# Editing a minibinder against a DUF3016 protein

The target is a DUF3016 domain-containing protein from Undibacterium.

Target sequence: MKQVLFSLITACVFVGSACAGEAKVSWQELEKFTDIRAANESQQGFQTRIVKEFDLIFADLAKSLPDGYQLEVNVTDLDLAGEVNAANRALRIVKPVSWPRMRFTYTLKNAGNEVLASGKESLKDMGFMSGSRTPSGISSFPYEEKMLHDWFVRQQRAKIFPK

Starting minibinder sequence: NSSSKPKRYLVEAEVKDKDGKTGRKEAYIAIYPHQISVKIDKMIIQRPISEEEINMKEEEIIEKFIEMIKEVFGDEIEEIKVLKIEEQ

Co-folded model of the target and the binder:
């Protein structure tokens, strides 16, 4: 009885951990990006947090992909919403005209490592201050997260990505 | 998913400018894992926060809000008083 229960629990754990797609994200030279300037924190620490949090955003998006699928992303540019004021480096100021932008390439592979789709994206969200959509809360970059989420959903709706 | 939300507050403040004119403003505060965000009018002001600041009490949130507003508008504002803060 206990051996059967243990086996079922183990099988459920393995099935649960293998039931989603994954993302693998690489980053080009961050010093060449349009705007990832830190406000009142170290630039190096901020850049480490950007990489960590955006990797989590892509990983979260990839969870809707079938098991064994891989979304490979190479981020080539990021222009965060707003701007850090040169005179007031304590804060980032976000206005309607300072919408987020991101450039990346991607490759989607199935569980057999076959390329299903690839592309080069130059995203912007000029309406980023409109709407009521609540971000997932996994990052401190809600405007960029929404922009990426909307992009991913568009790939699914166009049947470029499976749902 | 649905449980992963930043803490949000609505603030009502009374502002006195350098000319002595007073007015009332609403501001919206959102606290993310590494950032506090204040929206007032058509502007959003973002400041990084430490781990300790993620769980600020309302008094501390008010102090931080005032600090952020003065950092941006300090040349124009004589006095700012928070009249009300409500968690959303």
């Amino acid at each position: 009885m206990k051996q059967v229960l243990f086996s079922l629990i183990t099988a459920c754990v393995f099935v649960g951990s293998a039931c989603a797609g994954e993302a693998k994200v690489s980053w080009q030279e961050l010093e060449k990006f349009t705007d990832i300037r830190a406000a009142n924190e170290s630039q190096q620490g901020f850049q480490t947090r950007i990489v960590k949090e955006f990797d989590l955003i892509f990983a979260d998006l990839a969870k809707s992909l079938p098991d064994g699928y891989q979304l490979e992303v190479n981020v080539t540019d990021l222009d965060l919403a707003g701007e850090v004021n040169a005179a007031n480096r304590a804060l980032r100021i976000v206005k309607p005209v300072s919408w987020p932008r991101m450039r990346f390439t991607y490759t989607l592979k199935n569980a057999g490592n076959e390329v299903l789709a690839s592309g080069k994206e130059s995203l912007k969200d000029m309406g980023f201050m409109s709407g009521s959509r609540t971000p997932s809360g996994i990052s401190s970059f809600p405007y960029e997260e929404k922009m990426l989420h909307d992009w991913f959903v568009r790939q699914q709706r166009a049947k470029i990505f499976p749902k | 998913n649905s449980s992963s939300k930043p803490k949000r507050y609505l603030v009502e403040a009374e502002v006195k400018d350098k000319d002595g004119k007073t007015g009332r403003k609403e501001a919206y505060i959102a606290i993310y894992p590494h950032q506090i965000s204040v929206k007032i009018d058509k502007m959003i002001i973002q400041r990084p926060i430490s781990e300790e600041e993620i769980n600020m009490k309302e008094e501390e949130i008010i102090e931080k809000f005032i600090e952020m507003i003065k950092e941006v508008f300090g040349d124009e504002i004589e006095e700012i008083k928070v009249l009300k803060i409500e968690e959303q």

All structures and changes in binding described here are computed predictions, and none has been checked by experiment.

1. The mutant H34M/Q35E is predicted to destabilize the complex. In the starting sequence, which serves as the working design, the binder's loop residue His34 rests against target Arg49, while Gln35 on strand 3 hydrogen-bonds to the backbone of target Ser140. The mutant cannot be placed reliably on the target, so its new contacts are unknown. Methionine lacks histidine's flat ring, and glutamate cannot donate a hydrogen bond as glutamine does. Either difference could matter, and neither edit is kept.

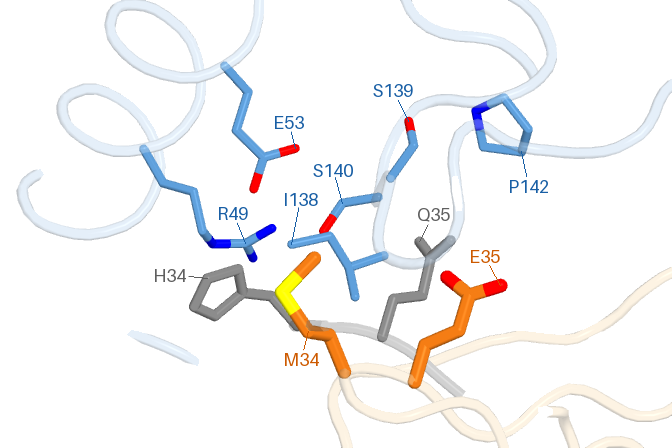
The H34M/Q35E site, with old side chains in gray, new ones in orange and target residues, including Arg49, Ser140 and Pro142, in blue. Here and below, any dashes link polar atoms that lie close in one sampled model; some don't hold up in repeat predictions, and the text doesn't count them.

2. P48K brings a large predicted loss. Pro48, on binder strand 4, fits against target Ala39, Asn40 and Glu41, and with lysine there the model finds no trustworthy arrangement of the two proteins. A long, charged side chain may be hard to accommodate where a compact ring lies close to the target. The working design is unchanged.

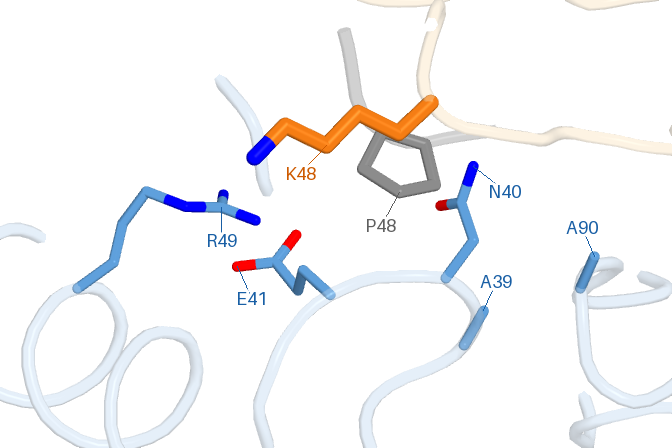
P48K beside target Ala39, Asn40 and Glu41.

3. With Q46N/R47Q, the binder ranks lower. Its Gln46, on strand 4, forms a backbone-to-backbone hydrogen bond with target Arg92 and leans on both Arg92 and Val94. Asn46 keeps the bond but loses the packing, while Gln47 touches target Leu91 as Arg47 does. A hydrogen bond also appears between the backbone of binder Pro33 and target Ser140. The shorter reach of asparagine is a plausible cause of the loss, though the edits are not tested separately. Both are dropped.

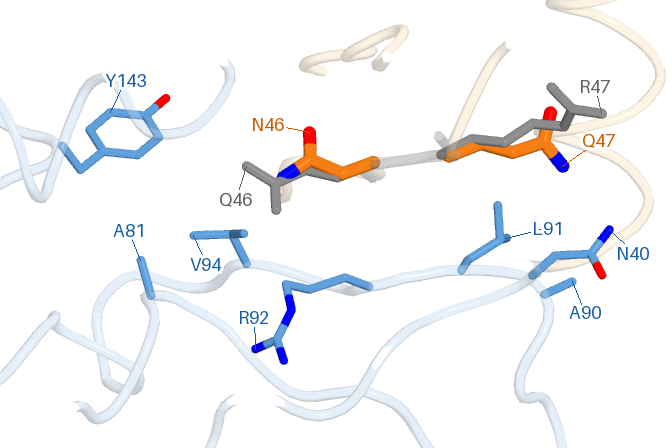
Q46N/R47Q with target Leu91, Arg92 and Val94.

4. Q35S is predicted to be harmless, but no better. Binder Ser35 only grazes target Ser140, without glutamine's hydrogen bond, and Gln46 stops packing against target Arg92. Elsewhere, binder Ser4 gains a backbone hydrogen bond with target Gly137, Pro33 settles against target Ser139, and Arg8 approaches the like-charged target Arg133. These shifts may cancel, and they suggest that the bond from Gln35 is dispensable. The working design retains glutamine.

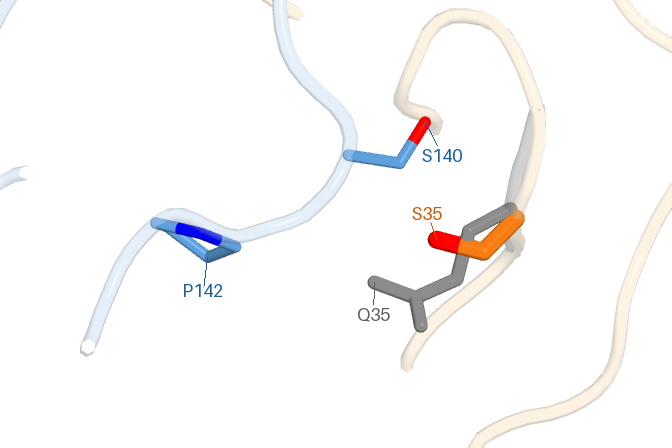
Q35S next to target Ser140 and Pro142.

5. The edit E71D leaves the ranking about where it is. Glu71, on binder helix 2, lies against target Ala90 and Leu91. Aspartate has the same charge on a shorter side chain and makes only glancing contact with target Asn88 and Leu91. The packing of glutamate therefore seems to contribute little. With no predicted advantage, the edit is set aside.

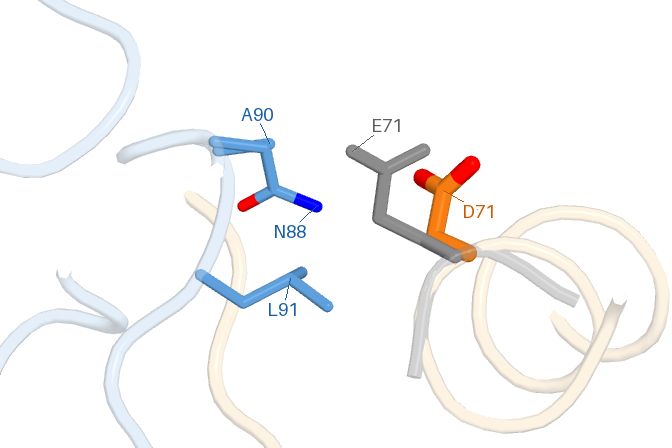
E71D near target Asn88, Ala90 and Leu91.

6. P33L/P48D is inferior by the score. The binder's loop residue Pro33 only brushes target Ser139, whereas Pro48 sits against the target stretch from Ala39 to Glu41. No dependable complex emerges for the mutant. Aspartate might be repelled by target Glu41, and removing two prolines might loosen the binder's backbone, but the blame cannot be divided between the edits. Neither is carried forward.

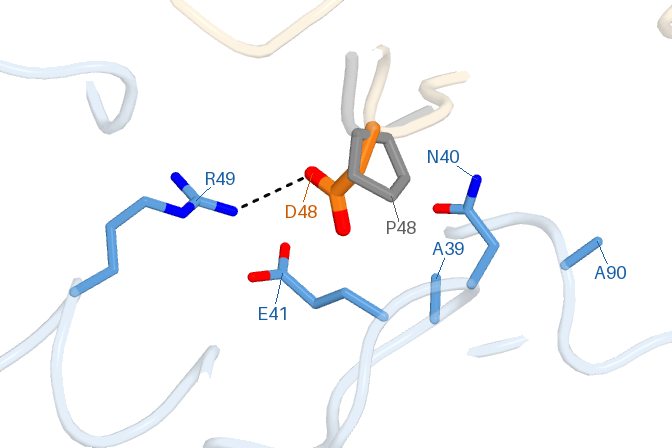
P48D with target Ala39, Asn40 and Glu41.

7. For M68R/E71M, the predicted effect is neutral. Both positions lie on binder helix 2. Met68 has a faint contact with target Leu91, and Arg68 has a similarly faint one with target Ala90. Met71 gives up glutamate's packing and finds no lasting partner. Meanwhile, binder Val72 meets target Ile93, and Gln46 loses its packing against target Arg92. This part of the helix appears tolerant of changes in charge, and the working design stays as it is.

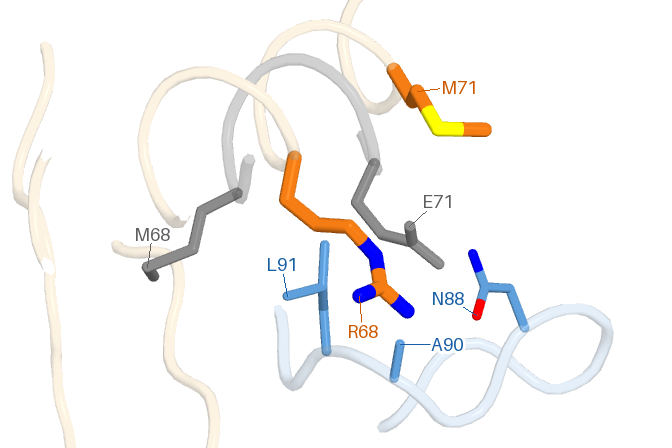
M68R/E71M alongside target Asn88, Ala90 and Leu91.

8. The pair P33N/Q46M is predicted to be harmful. Binder Asn33 engages target Ser139 more closely than proline does, packing against it and hydrogen-bonding to its backbone. Binder Met46 preserves the backbone bond to target Arg92 and the contact with target Val94, but no longer packs against Arg92. The cost could come from losing proline's rigidity, glutamine's polar tip or both. An added hydrogen bond does not guarantee a better prediction, and the mutant is discarded.

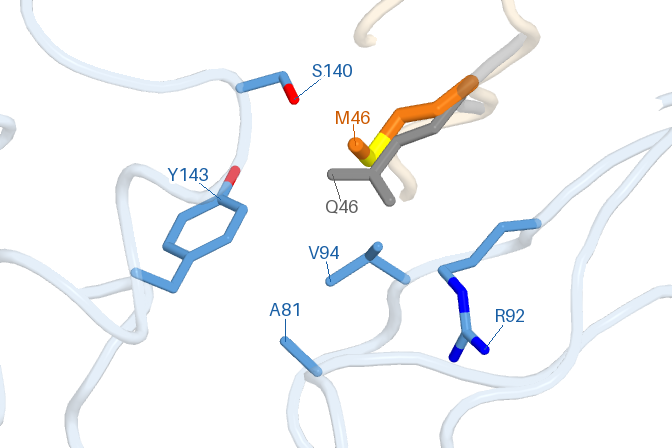
Q46M among target Arg92, Val94 and Tyr143.

9. P33S on its own ranks below the working design. Binder Pro33 hardly meets target Ser139, and the mutant's position on the target is uncertain, so contacts do not explain the result. Proline restricts backbone motion, and it may hold the loop in a shape that presents the neighboring Tyr32, His34 and Gln35 to the target. That reading also fits the losses of the double mutants carrying leucine or asparagine here. Pro33 stays.

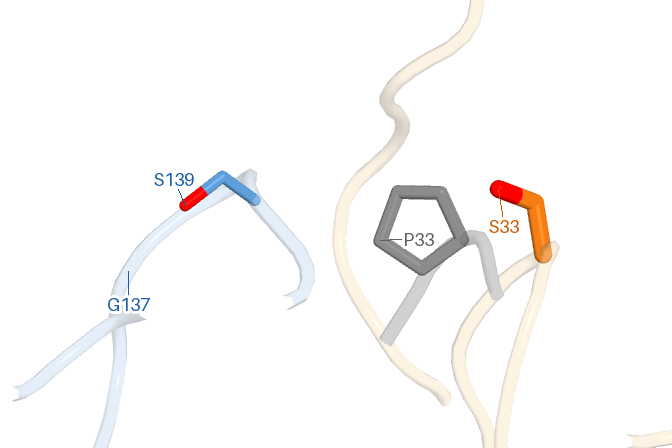
P33S near target Gly137 and Ser139.

10. P48L is predicted to destabilize the complex. Where the binder's proline nestles against target Ala39, Asn40 and Glu41, leucine yields no convincing bound structure. Mutants with positive, negative and hydrophobic replacements at this position have all ranked lower, although aspartate came with a second edit. Side-chain bulk or backbone geometry is thus a likelier explanation than charge alone. Leucine is not adopted.

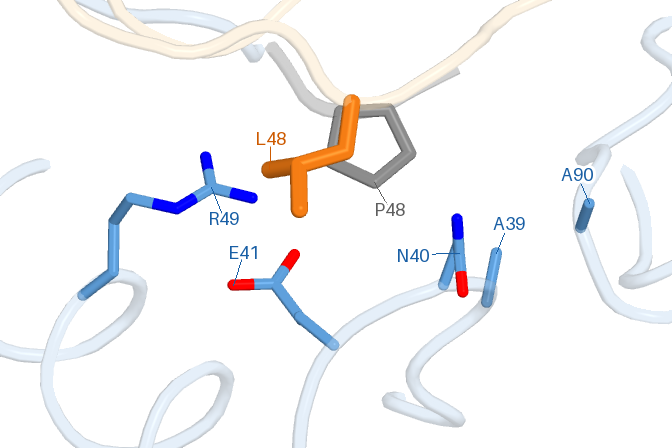
P48L beside target Ala39, Asn40 and Glu41.

11. S4A/Y32F gives a predicted loss. Binder Ser4, in a loop, skims target Ser136 and Gly137, while Tyr32 on strand 2 rests on target Ser140 and Pro142. Each edit removes only a hydroxyl group, yet the modelled complex becomes too uncertain to interpret. Tyr32 is the more engaged residue, which makes its hydroxyl a reasonable suspect, but no mutant isolates it. Both original residues remain.

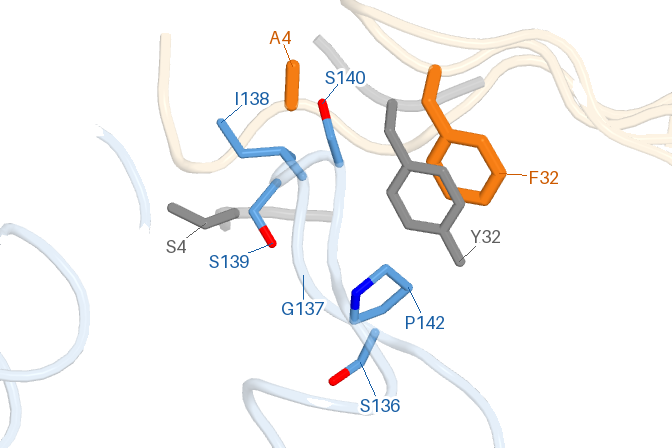
S4A/Y32F with target Ser136, Gly137, Ser140 and Pro142.

12. R47M is predicted to stabilize the complex. On binder strand 4, both the old and the new side chain lie against target Leu91. Methionine is flexible and nonpolar, so it probably suits a leucine neighbor better than arginine, whose charged tip prefers water. Binder Ser4 also gains a backbone hydrogen bond with target Gly137, although that bond appears with Q35S too, without a net benefit. R47M enters the working design.

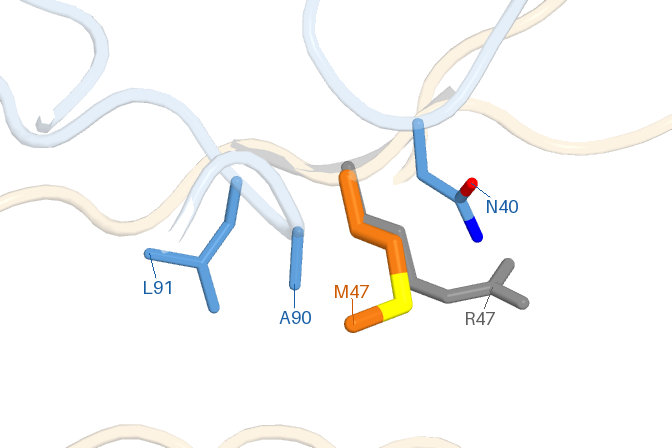
R47M near target Asn40, Ala90 and Leu91.

13. Adding I44V makes the binder superior by the score. Ile44, on binder strand 4, shares a backbone hydrogen bond with target Val94 and packs against target Val94, Met129 and Tyr143. Val44 retains the bond but loses that packing in this model, so the contacts offer no direct reason for the gain. Valine has the same strand-favoring branched shape with one carbon fewer, and it may let the two backbones pair more comfortably. The working design now carries I44V/R47M.

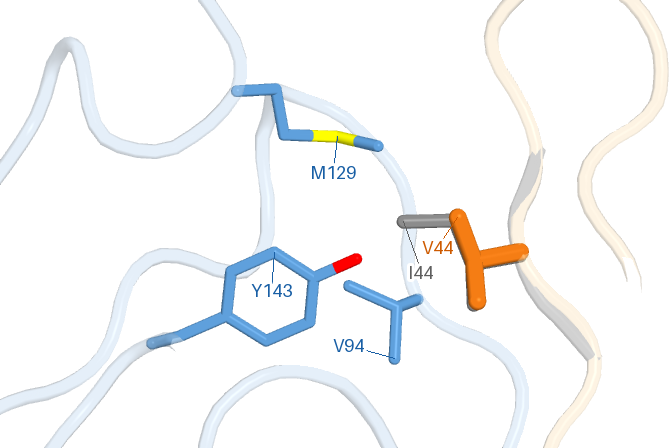
I44V among target Val94, Met129 and Tyr143.

14. The mutant P48G/E71G ranks higher than the working design. Before the edits, binder Pro48 lies against target Ala39, Asn40 and Glu41, while Glu71 hydrogen-bonds to target Asn88 and touches Asn88, Ala90 and Leu91. Afterward, each glycine makes a hydrogen bond through its backbone, Gly48 to target Asn40 and Gly71 to target Asn88. Binder Arg8 also gains hydrogen bonds to target Ser136 and the backbone of target Thr134, despite coming near the positive target Arg133. Removing side chains may let the binder settle closer, which would fit the poor showing of bulkier residues at position 48. Neither edit can be credited alone, and both are carried forward.

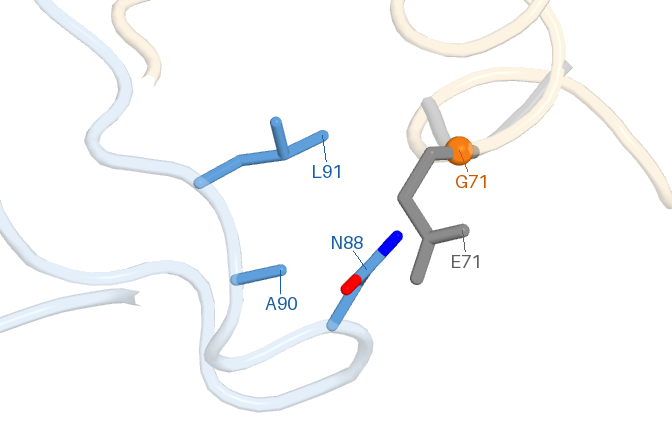
E71G next to target Asn88, Ala90 and Leu91.

15. Y28V/G74P is predicted to be harmful. Neither binder position, 28 on strand 2 or 74 on helix 2, has a persistent contact with the target before or after, yet the interface shifts. Binder Met68 gains packing against target Ala90 and Leu91, and Val72 against target Leu91. The hydrogen bonds from binder Arg8 to target Ser136 and from Gly71 to target Asn88 disappear, as does the contact of Lys42 with target Pro96. The effect is probably indirect: proline can distort a helix, and replacing tyrosine with valine can disturb a fold's own packing. Both edits are dropped.

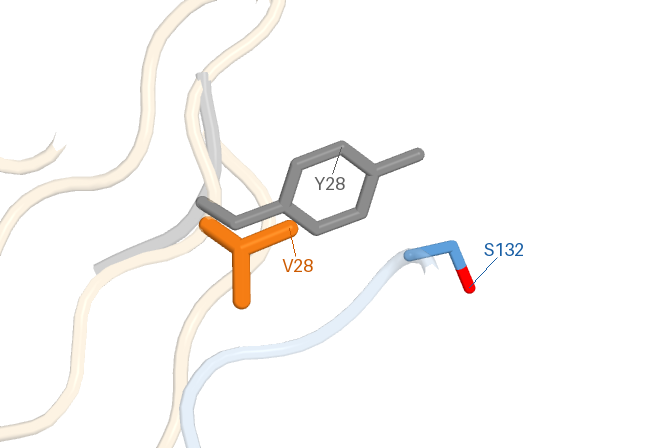
Y28V with target Ser132.

The best design overall is I44V/R47M/P48G/E71G, which ranks far above the starting binder and has a confidently predicted interface.

Final sequence: NSSSKPKRYLVEAEVKDKDGKTGRKEAYIAIYPHQISVKIDKMVIQMGISEEEINMKEEEIIEKFIEMIKGVFGDEIEEIKVLKIEEQ

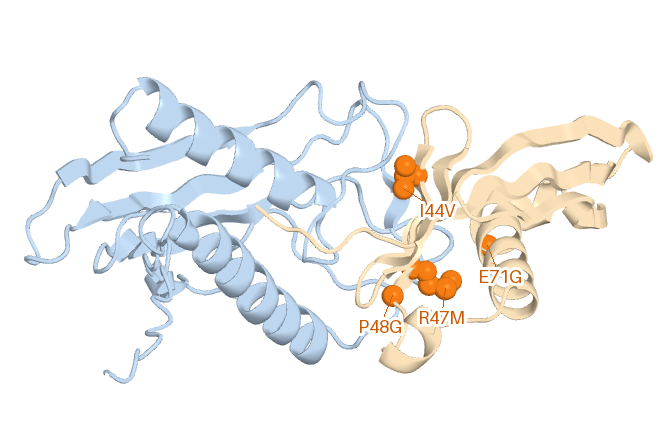
The whole final complex, with the target in pale blue, the binder in pale orange and the side chains that differ from the start as orange spheres.

The predictions favor a binder that pairs a strand with the target's strand from Arg92 to Val94. Binder Val44 and Gln46 supply the backbone hydrogen bonds, while the nonpolar Met43, Ile45 and Met47 cover target Leu91 and Ile93. Single edits support two preferences here: methionine over arginine at binder position 47, and valine over isoleucine at 44, where valine touches target Met129 in the final model. Glutamine is the safer choice at 46, although its replacements are tested only alongside other edits.

On either side of this strand, the predictions favor glycines at binder positions 48 and 71, taken together, with their backbones bonding to target Asn40 and Asn88. A more polar patch holds the long target loop leading up to Pro142. There, binder Arg8 hydrogen-bonds to target Thr134 and Ser136, Tyr32 to target Thr134 and Pro135, and Lys39 to target Gly131 and Ser132. Binder Gln35 bonds to target Ser140, though serine does about as well, and His34 rests against target Arg49.

The clearest things to avoid in the binder, by these predictions, are lysine or leucine at position 48 and the loss of Pro33. Paired edits also argue for caution with aspartate at 48, and against H34M/Q35E, S4A/Y32F and Y28V/G74P. Overall, the modelled target favors well-placed backbone hydrogen bonds and a nonpolar partner for its Leu91 over added side-chain bulk.